Side-chain replacements in a minibinder against Hfq

The target was Hfq, an RNA-binding protein, from Desulforudis audaxviator. The site lay mostly on its β-strands, where hydrophobic side chains sat beside accessible backbone groups, and took in an adjoining loop and a short helical stretch.

Target sequence: MSKTQINLQDAFLNQLRKENIPVTIFLVNGFQLKGAVRGFDNFTVILESDGKQLMVYKHAISTVSPSRPVNTSATPEHRNVGQ

Starting binder, a helical design of 94 residues: SPRVRISLAELLAVLRARGVDVDDPETRAQARRMLRNLQRYASRADEQLRVLEEWRAIFEHIKDQESALSPSIARLLRNGLLFVDALEEIVRAN

Structure prediction before any mutation:
Amino acid sequence: MSKTQINLQDAFLNQLRKENIPVTIFLVNGFQLKGAVRGFDNFTVILESDGKQLMVYKHAISTVSPSRPVNTSATPEHRNVGQ
Amino acid sequence: SPRVRISLAELLAVLRARGVDVDDPETRAQARRMLRNLQRYASRADEQLRVLEEWRAIFEHIKDQESALSPSIARLLRNGLLFVDALEEIVRAN
């Protein structure tokens, strides 16, 4: 069985989702979307904008710009593992 | 294929002819960003047309989620498709 790979982009997105940090998503064509990350998988990001959710393909995204700094040094799945 | 370099003034003129309010600062800023990005990705006409077709697909995918869009985002998306149309017109004219 293959393991799911965790990359820095997904760790970053997961932290944005968990902390509910507002973002600006810049698309490769220069279009901008503002909202909050609600979910993602290998191919897509779910953004909530103006109370509505929309799905954006990752290949269309140039930059995800958070409204405030994000700590990505910790493993996103184990930050507060139940001990 | 020939190299194409598009000026902002040329793009804005075509957009105005297509009914876009190019005096709106947000509209001008968006046009500037899209033009800059196109010319960063490709300098030749055939490459630019391929990039523009990919950009159209991105906008069409978001547009297909219309029930999830606010009116302001829907309006910006419709303008974005007009930007693609205008850029294609200019590239094909060269």

All structures and binding outcomes described here were computed rather than measured. At the start, helix 2 of the binder lay along target residues V28 to F31, and helix 3 reached from target N29 and F31 across to K52, L54, M55, Y57 and A60. The following loop and helix 4 also met the target. Each mutant was made from the current lead, the best design up to that point, and compared with it. Replacements always refer to the binder.

Mutant 1. S67E, in helix 3, was probably inferior by the score. The backbone of S67 had formed a hydrogen bond with target K52, whereas the glutamate hardly reached that lysine. Opposite charges can pair only when the geometry allows, and the lost bond may have outweighed new packing by binder N37 and I73. The starting design remained the current lead.

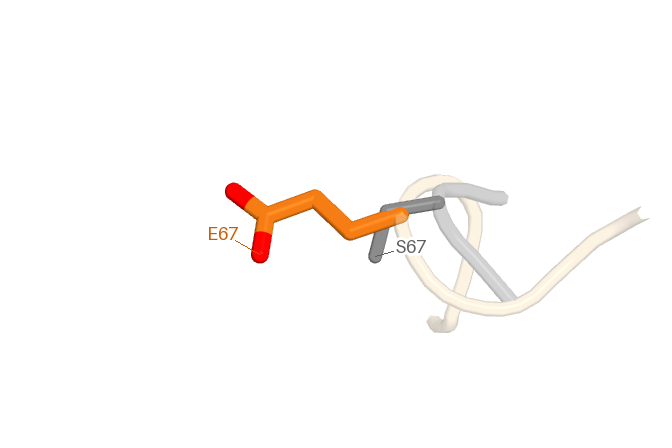
Close-up of S67E, with the old side chain gray and the new one orange; target residues, blue in the close-ups, are too distant to be drawn here. In every panel, a dashed line is a polar contact in that particular model; only those that persist from model to model count as bonds in the text.

Mutant 2. The score ranked N37H, in helix 2, inferior to the current lead, and it was set aside. Asparagine had made a hydrogen bond to the backbone of target V28, while histidine rested against target N29 and G30 instead. Bonds to target Q32 appeared elsewhere, but binder H61 lost its bond to the backbone of target M55, and binder F59 and Q65 each lost some packing. The bulkier ring seemed a poor substitute for a small amide that matched the target loop.

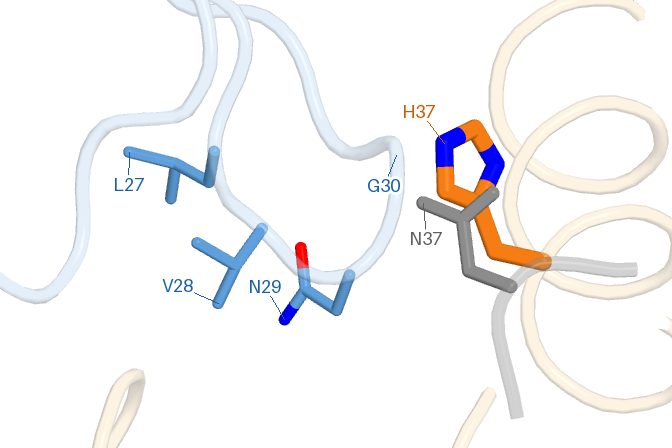
N37H beside target L27, V28, N29 and G30.

Mutant 3. Combining N37H with A68D, in helix 3, also gave an inferior design by the score. The histidine again gave up the bond to target V28, and position 68 exchanged packing on target L54 for packing on target K52. Because N37H had been unfavorable alone, the aspartate could not be blamed, although it evidently failed to rescue the design. Neither replacement was kept.

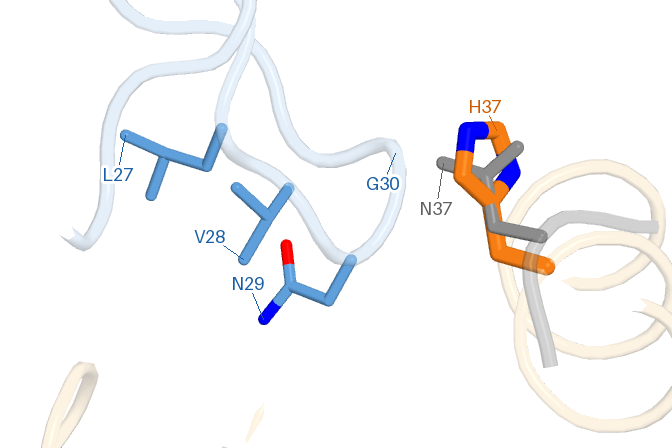
The N37H replacement of mutant 3, with target L27, V28, N29 and G30.

Mutant 4. R33H in helix 2, together with F59L in helix 3, proved far inferior by the score and was dropped. Binder R33 had bonded to the backbone of target G30, and binder F59 had lain against target N29 and F31. The mutant could not be placed reliably on the target, so there were no new contacts to interpret. Shortening both side chains may have removed support from both helices, but their shares could not be separated.

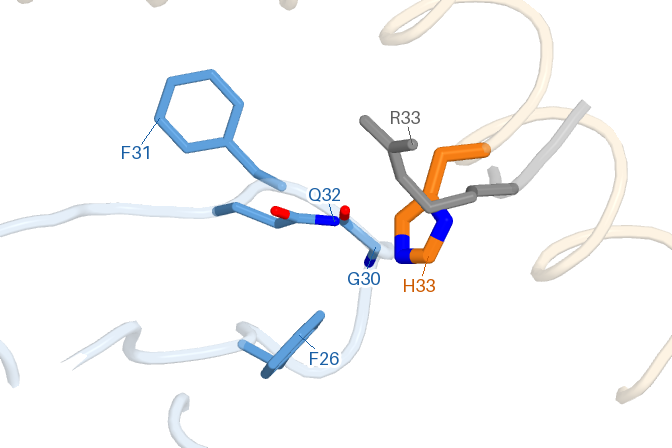
R33H, shown with target F26, G30, F31 and Q32.

Mutant 5. W55F, in helix 3, was superior by the score and became the current lead. Tryptophan had packed against target N29. Phenylalanine contacted both V28 and N29 of the target, and its backbone formed a hydrogen bond with N29. The smaller aromatic ring plausibly let the helix settle better against this loop, even though binder Q65 lost contact with target L54.

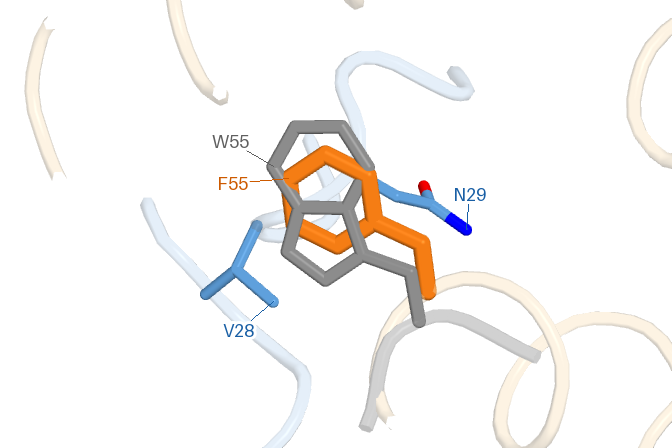
W55F next to target V28 and N29.

Mutant 6. With I73E, in helix 4, the design came out inferior by the score, and the current lead stood. Isoleucine had only grazed target F31, S49 and D50. Glutamate packed against F31, but the binder as a whole adopted a different pose. That rearrangement may have mattered more than the local contact, which did not explain the result by itself.

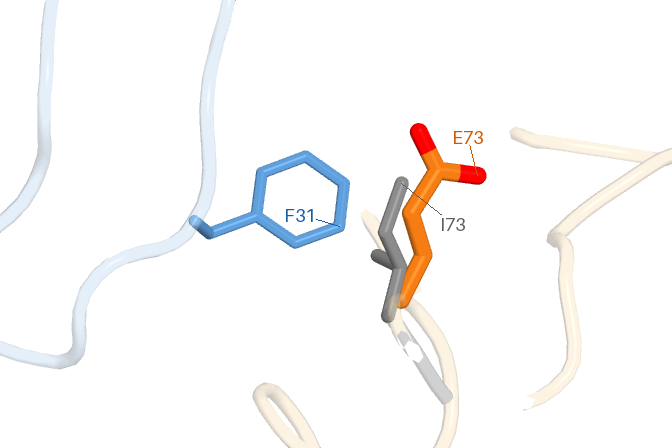
I73E near target F31, with the old binder superimposed on the new pose.

Mutant 7. L76G, also in helix 4, yielded a superior design by the score and was carried forward. Leucine had leaned on target F31, and glycine, which has no side chain, scarcely touched it. The contacts did not account for the gain, particularly as glycine usually destabilizes a helix.

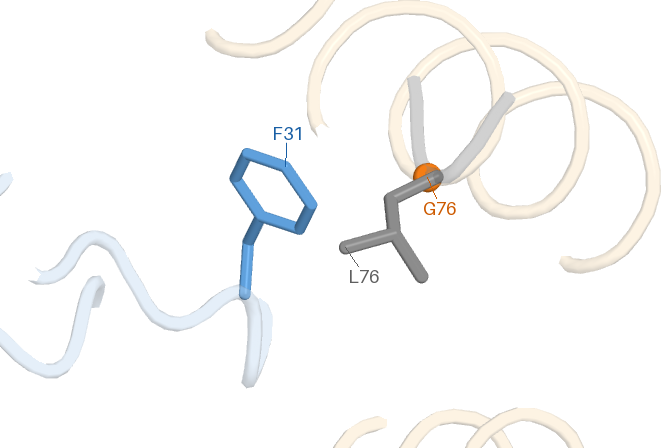
L76G beside target F31.

Mutant 8. Restoring tryptophan through F55W was inferior by the score, so phenylalanine stayed. This time the tryptophan contacted both V28 and N29 of the target, but the backbone hydrogen bond to N29 disappeared. Added packing by binder Q65 and A68 did not compensate. Together with mutant 5, this suggested that the smaller ring fitted the loop better whether binder position 76 held leucine or glycine.

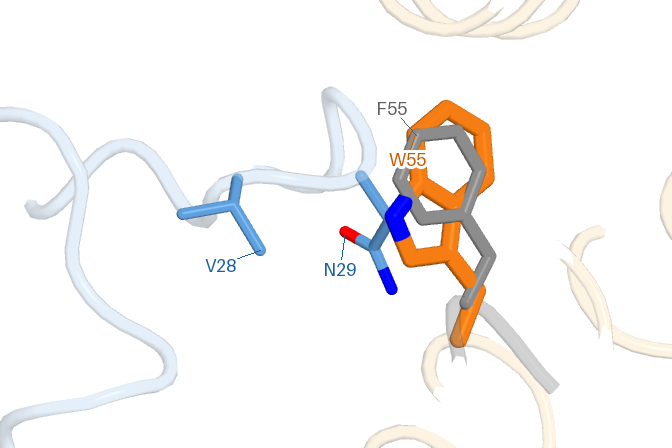
F55W with target V28 and N29.

Mutant 9. A68T left the design about level by the score and was not adopted. Alanine and threonine alike only brushed target K52. New packing appeared at binder M34, N37 and E66 without a clear benefit. In this background, position 68 seemed peripheral enough to accept a slightly larger, polar side chain.

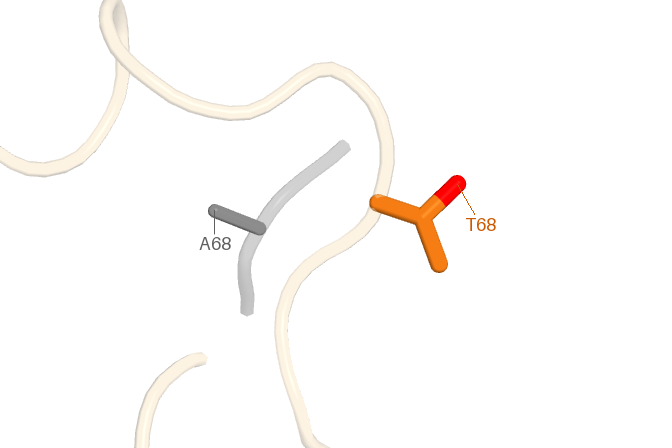
A68T, with the old binder overlaid on the new pose and no target residue near enough to be drawn.

Mutant 10. The pair R33S and A68S was inferior by the score, and both were discarded. Binder R33 had bonded to the backbone of target G30 and packed along target G30 and Q32, whereas serine retained only the packing on G30. Meanwhile, binder S68 gained hydrogen bonds to target K52. A likely reading was that losing the reach of arginine cost more than those bonds returned, although neither replacement was tested alone.

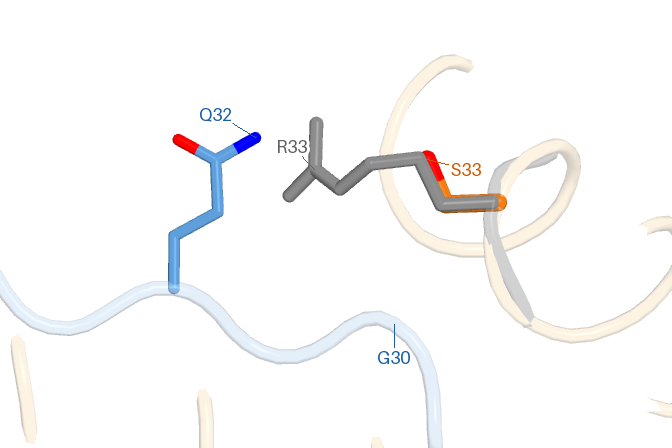
R33S alongside target G30 and Q32.

Mutant 11. By the score, F59N was inferior and did not displace the current lead. The phenylalanine had covered target N29 and F31, while asparagine made only marginal contact with N29. Binder S70 also lost its hold on target D50, though some packing appeared elsewhere. A small polar amide presumably could not supply the broad nonpolar face that suited the ring of target F31.

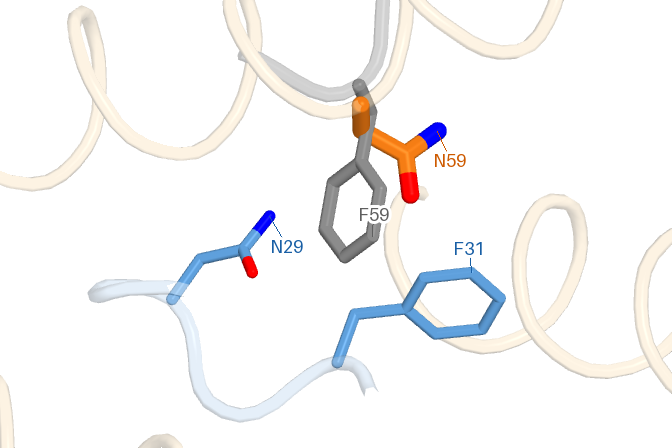
F59N with target N29 and F31.

Mutant 12. I62L, in helix 3, was slightly superior by the score and gave the next current lead. Isoleucine had packed against target F31, and leucine kept that contact while also reaching target L54. Binder Q65 and A68 regained contact with L54 as well. Leucine is the same size as isoleucine but branches farther from the backbone, a shape that apparently spanned this hydrophobic patch a little better.

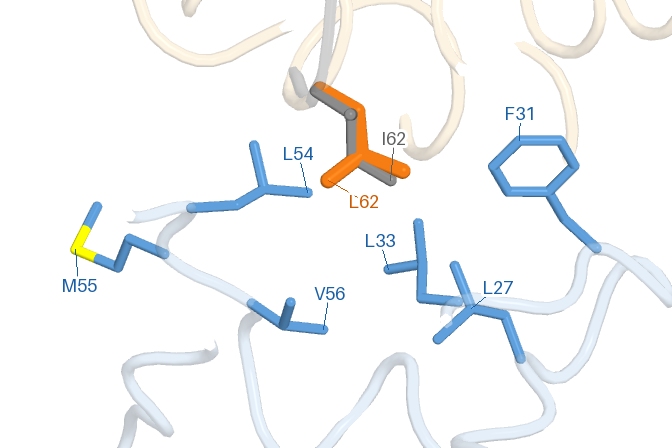
I62L among target L27, F31, L33, L54, M55 and V56.

Mutant 13. The helix 3 replacement Q65Y ranked as inferior by the score and was not retained. Glutamine had packed against target L54 and M55 and formed a hydrogen bond to the M55 backbone. Tyrosine preserved only the packing on M55. Binder A68 and I73 lost contacts too, while binder L69 picked up target L54. A flexible amide can pair with the backbone of a strand, which the rigid ring probably could not do from this position.

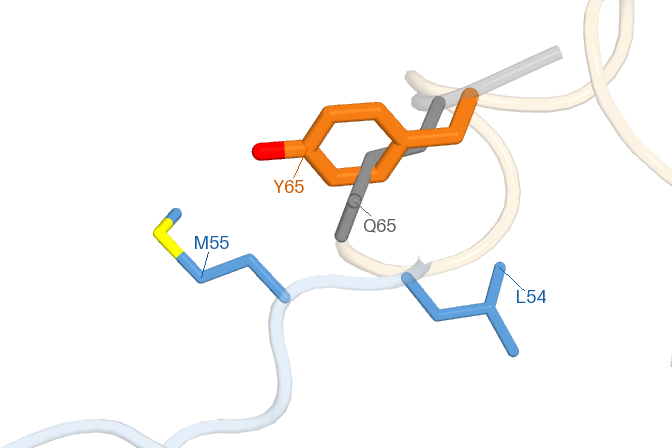
Q65Y beside target L54 and M55.

Mutant 14. S70H, in the loop between helices 3 and 4, was slightly inferior by the score, so serine remained. Histidine still lay against target D50 but lacked the hydrogen bond that serine had made to it. A small hydroxyl is a good partner for a carboxylate, and its loss may explain the modest decline, although nearby packing was also reshuffled.

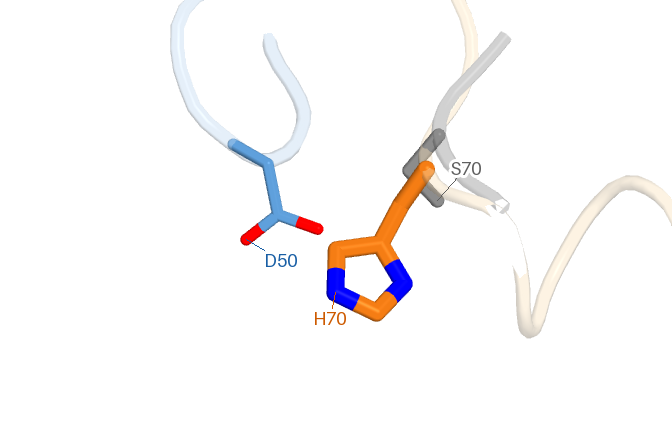
S70H next to target D50.

Mutant 15. Made together in helix 4, I73E and L77V were slightly superior by the score, and both entered the current lead. Binder I73 had by now been resting on target F31 and L33, whereas glutamate only skimmed those residues and target K34. Valine preserved the contact of binder L77 with target F31. Binder L69 gained packing on target L54, while binder F55 lost its backbone bond to target N29 and binder S70 its packing on target D50. These contacts offered no clear reason for the gain. I73E alone had been unfavorable in mutant 6, but the background had since changed, so L77V could not be given the credit.

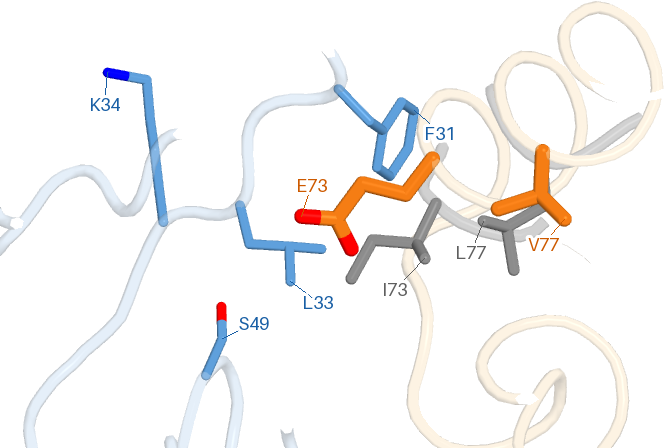
I73E and L77V, with target F31, L33, K34 and S49.

Mutant 16. The loop replacement L69F was inferior by the score and left the current lead unchanged. Leucine had contacted target L54, and phenylalanine reached target L33 as well. Although binder M34 also gained packing, binder Q30, R33 and Q65 lost theirs on target F31, G30 and M55, respectively. The larger ring may have won its local contact by nudging the helices out of their better fit.

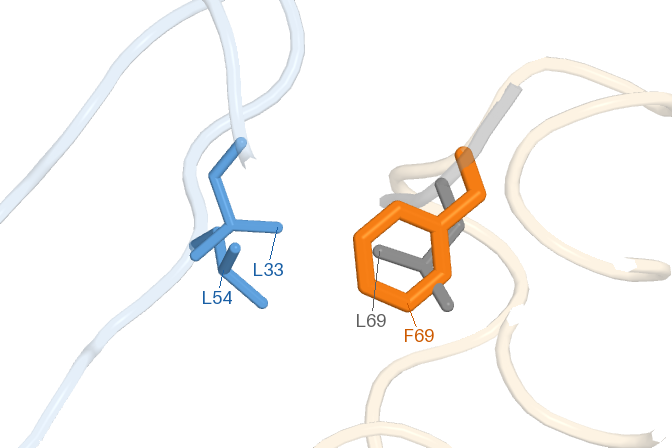
L69F near target L33 and L54.

The best design overall was mutant 15, which carried W55F, I62L, I73E, L76G and L77V. It was far superior to the start by the score, and its interface was predicted with confidence.

Final sequence: SPRVRISLAELLAVLRARGVDVDDPETRAQARRMLRNLQRYASRADEQLRVLEEFRAIFEHLKDQESALSPSEARGVRNGLLFVDALEEIVRAN

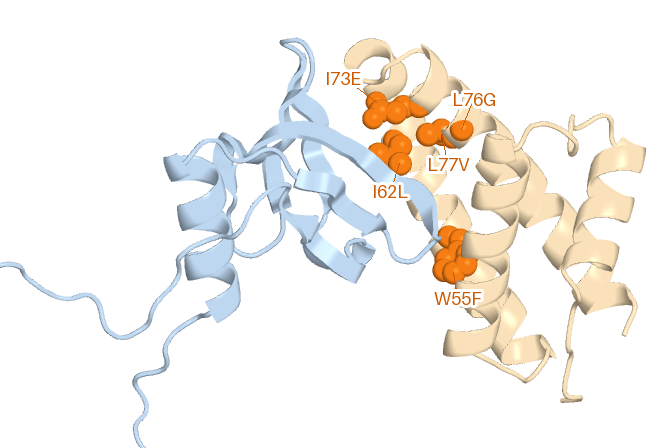
The whole final complex, with the target pale blue, the binder pale orange and the side chains that differ from the start as orange spheres.

The predictions favored a binder that combined hydrogen bonds to the target backbone with well-fitted hydrophobic packing. Binder R33, N37, H61 and Q65 bonded to the backbone of target G30, V28 and, for the last two, M55. Single replacements supported the amides at 37 and 65, while the case for a long arginine at 33 rested on paired replacements, and H61 was never varied. For packing, the predictions favored phenylalanine at binder positions 55 and 59, over target V28, N29 and F31, and leucine at 62 and 69, around target L54. Binder Q30, Y41, I58, A68 and V77 completed the modelled interface, and glycine was preferred to leucine at 76 for reasons that remained unclear.

The changes to avoid, by these predictions, were rings in place of the hydrogen-bonding side chains at binder positions 37, 65 and, more mildly, 70, a small polar residue at 59, and extra bulk at 55 or 69.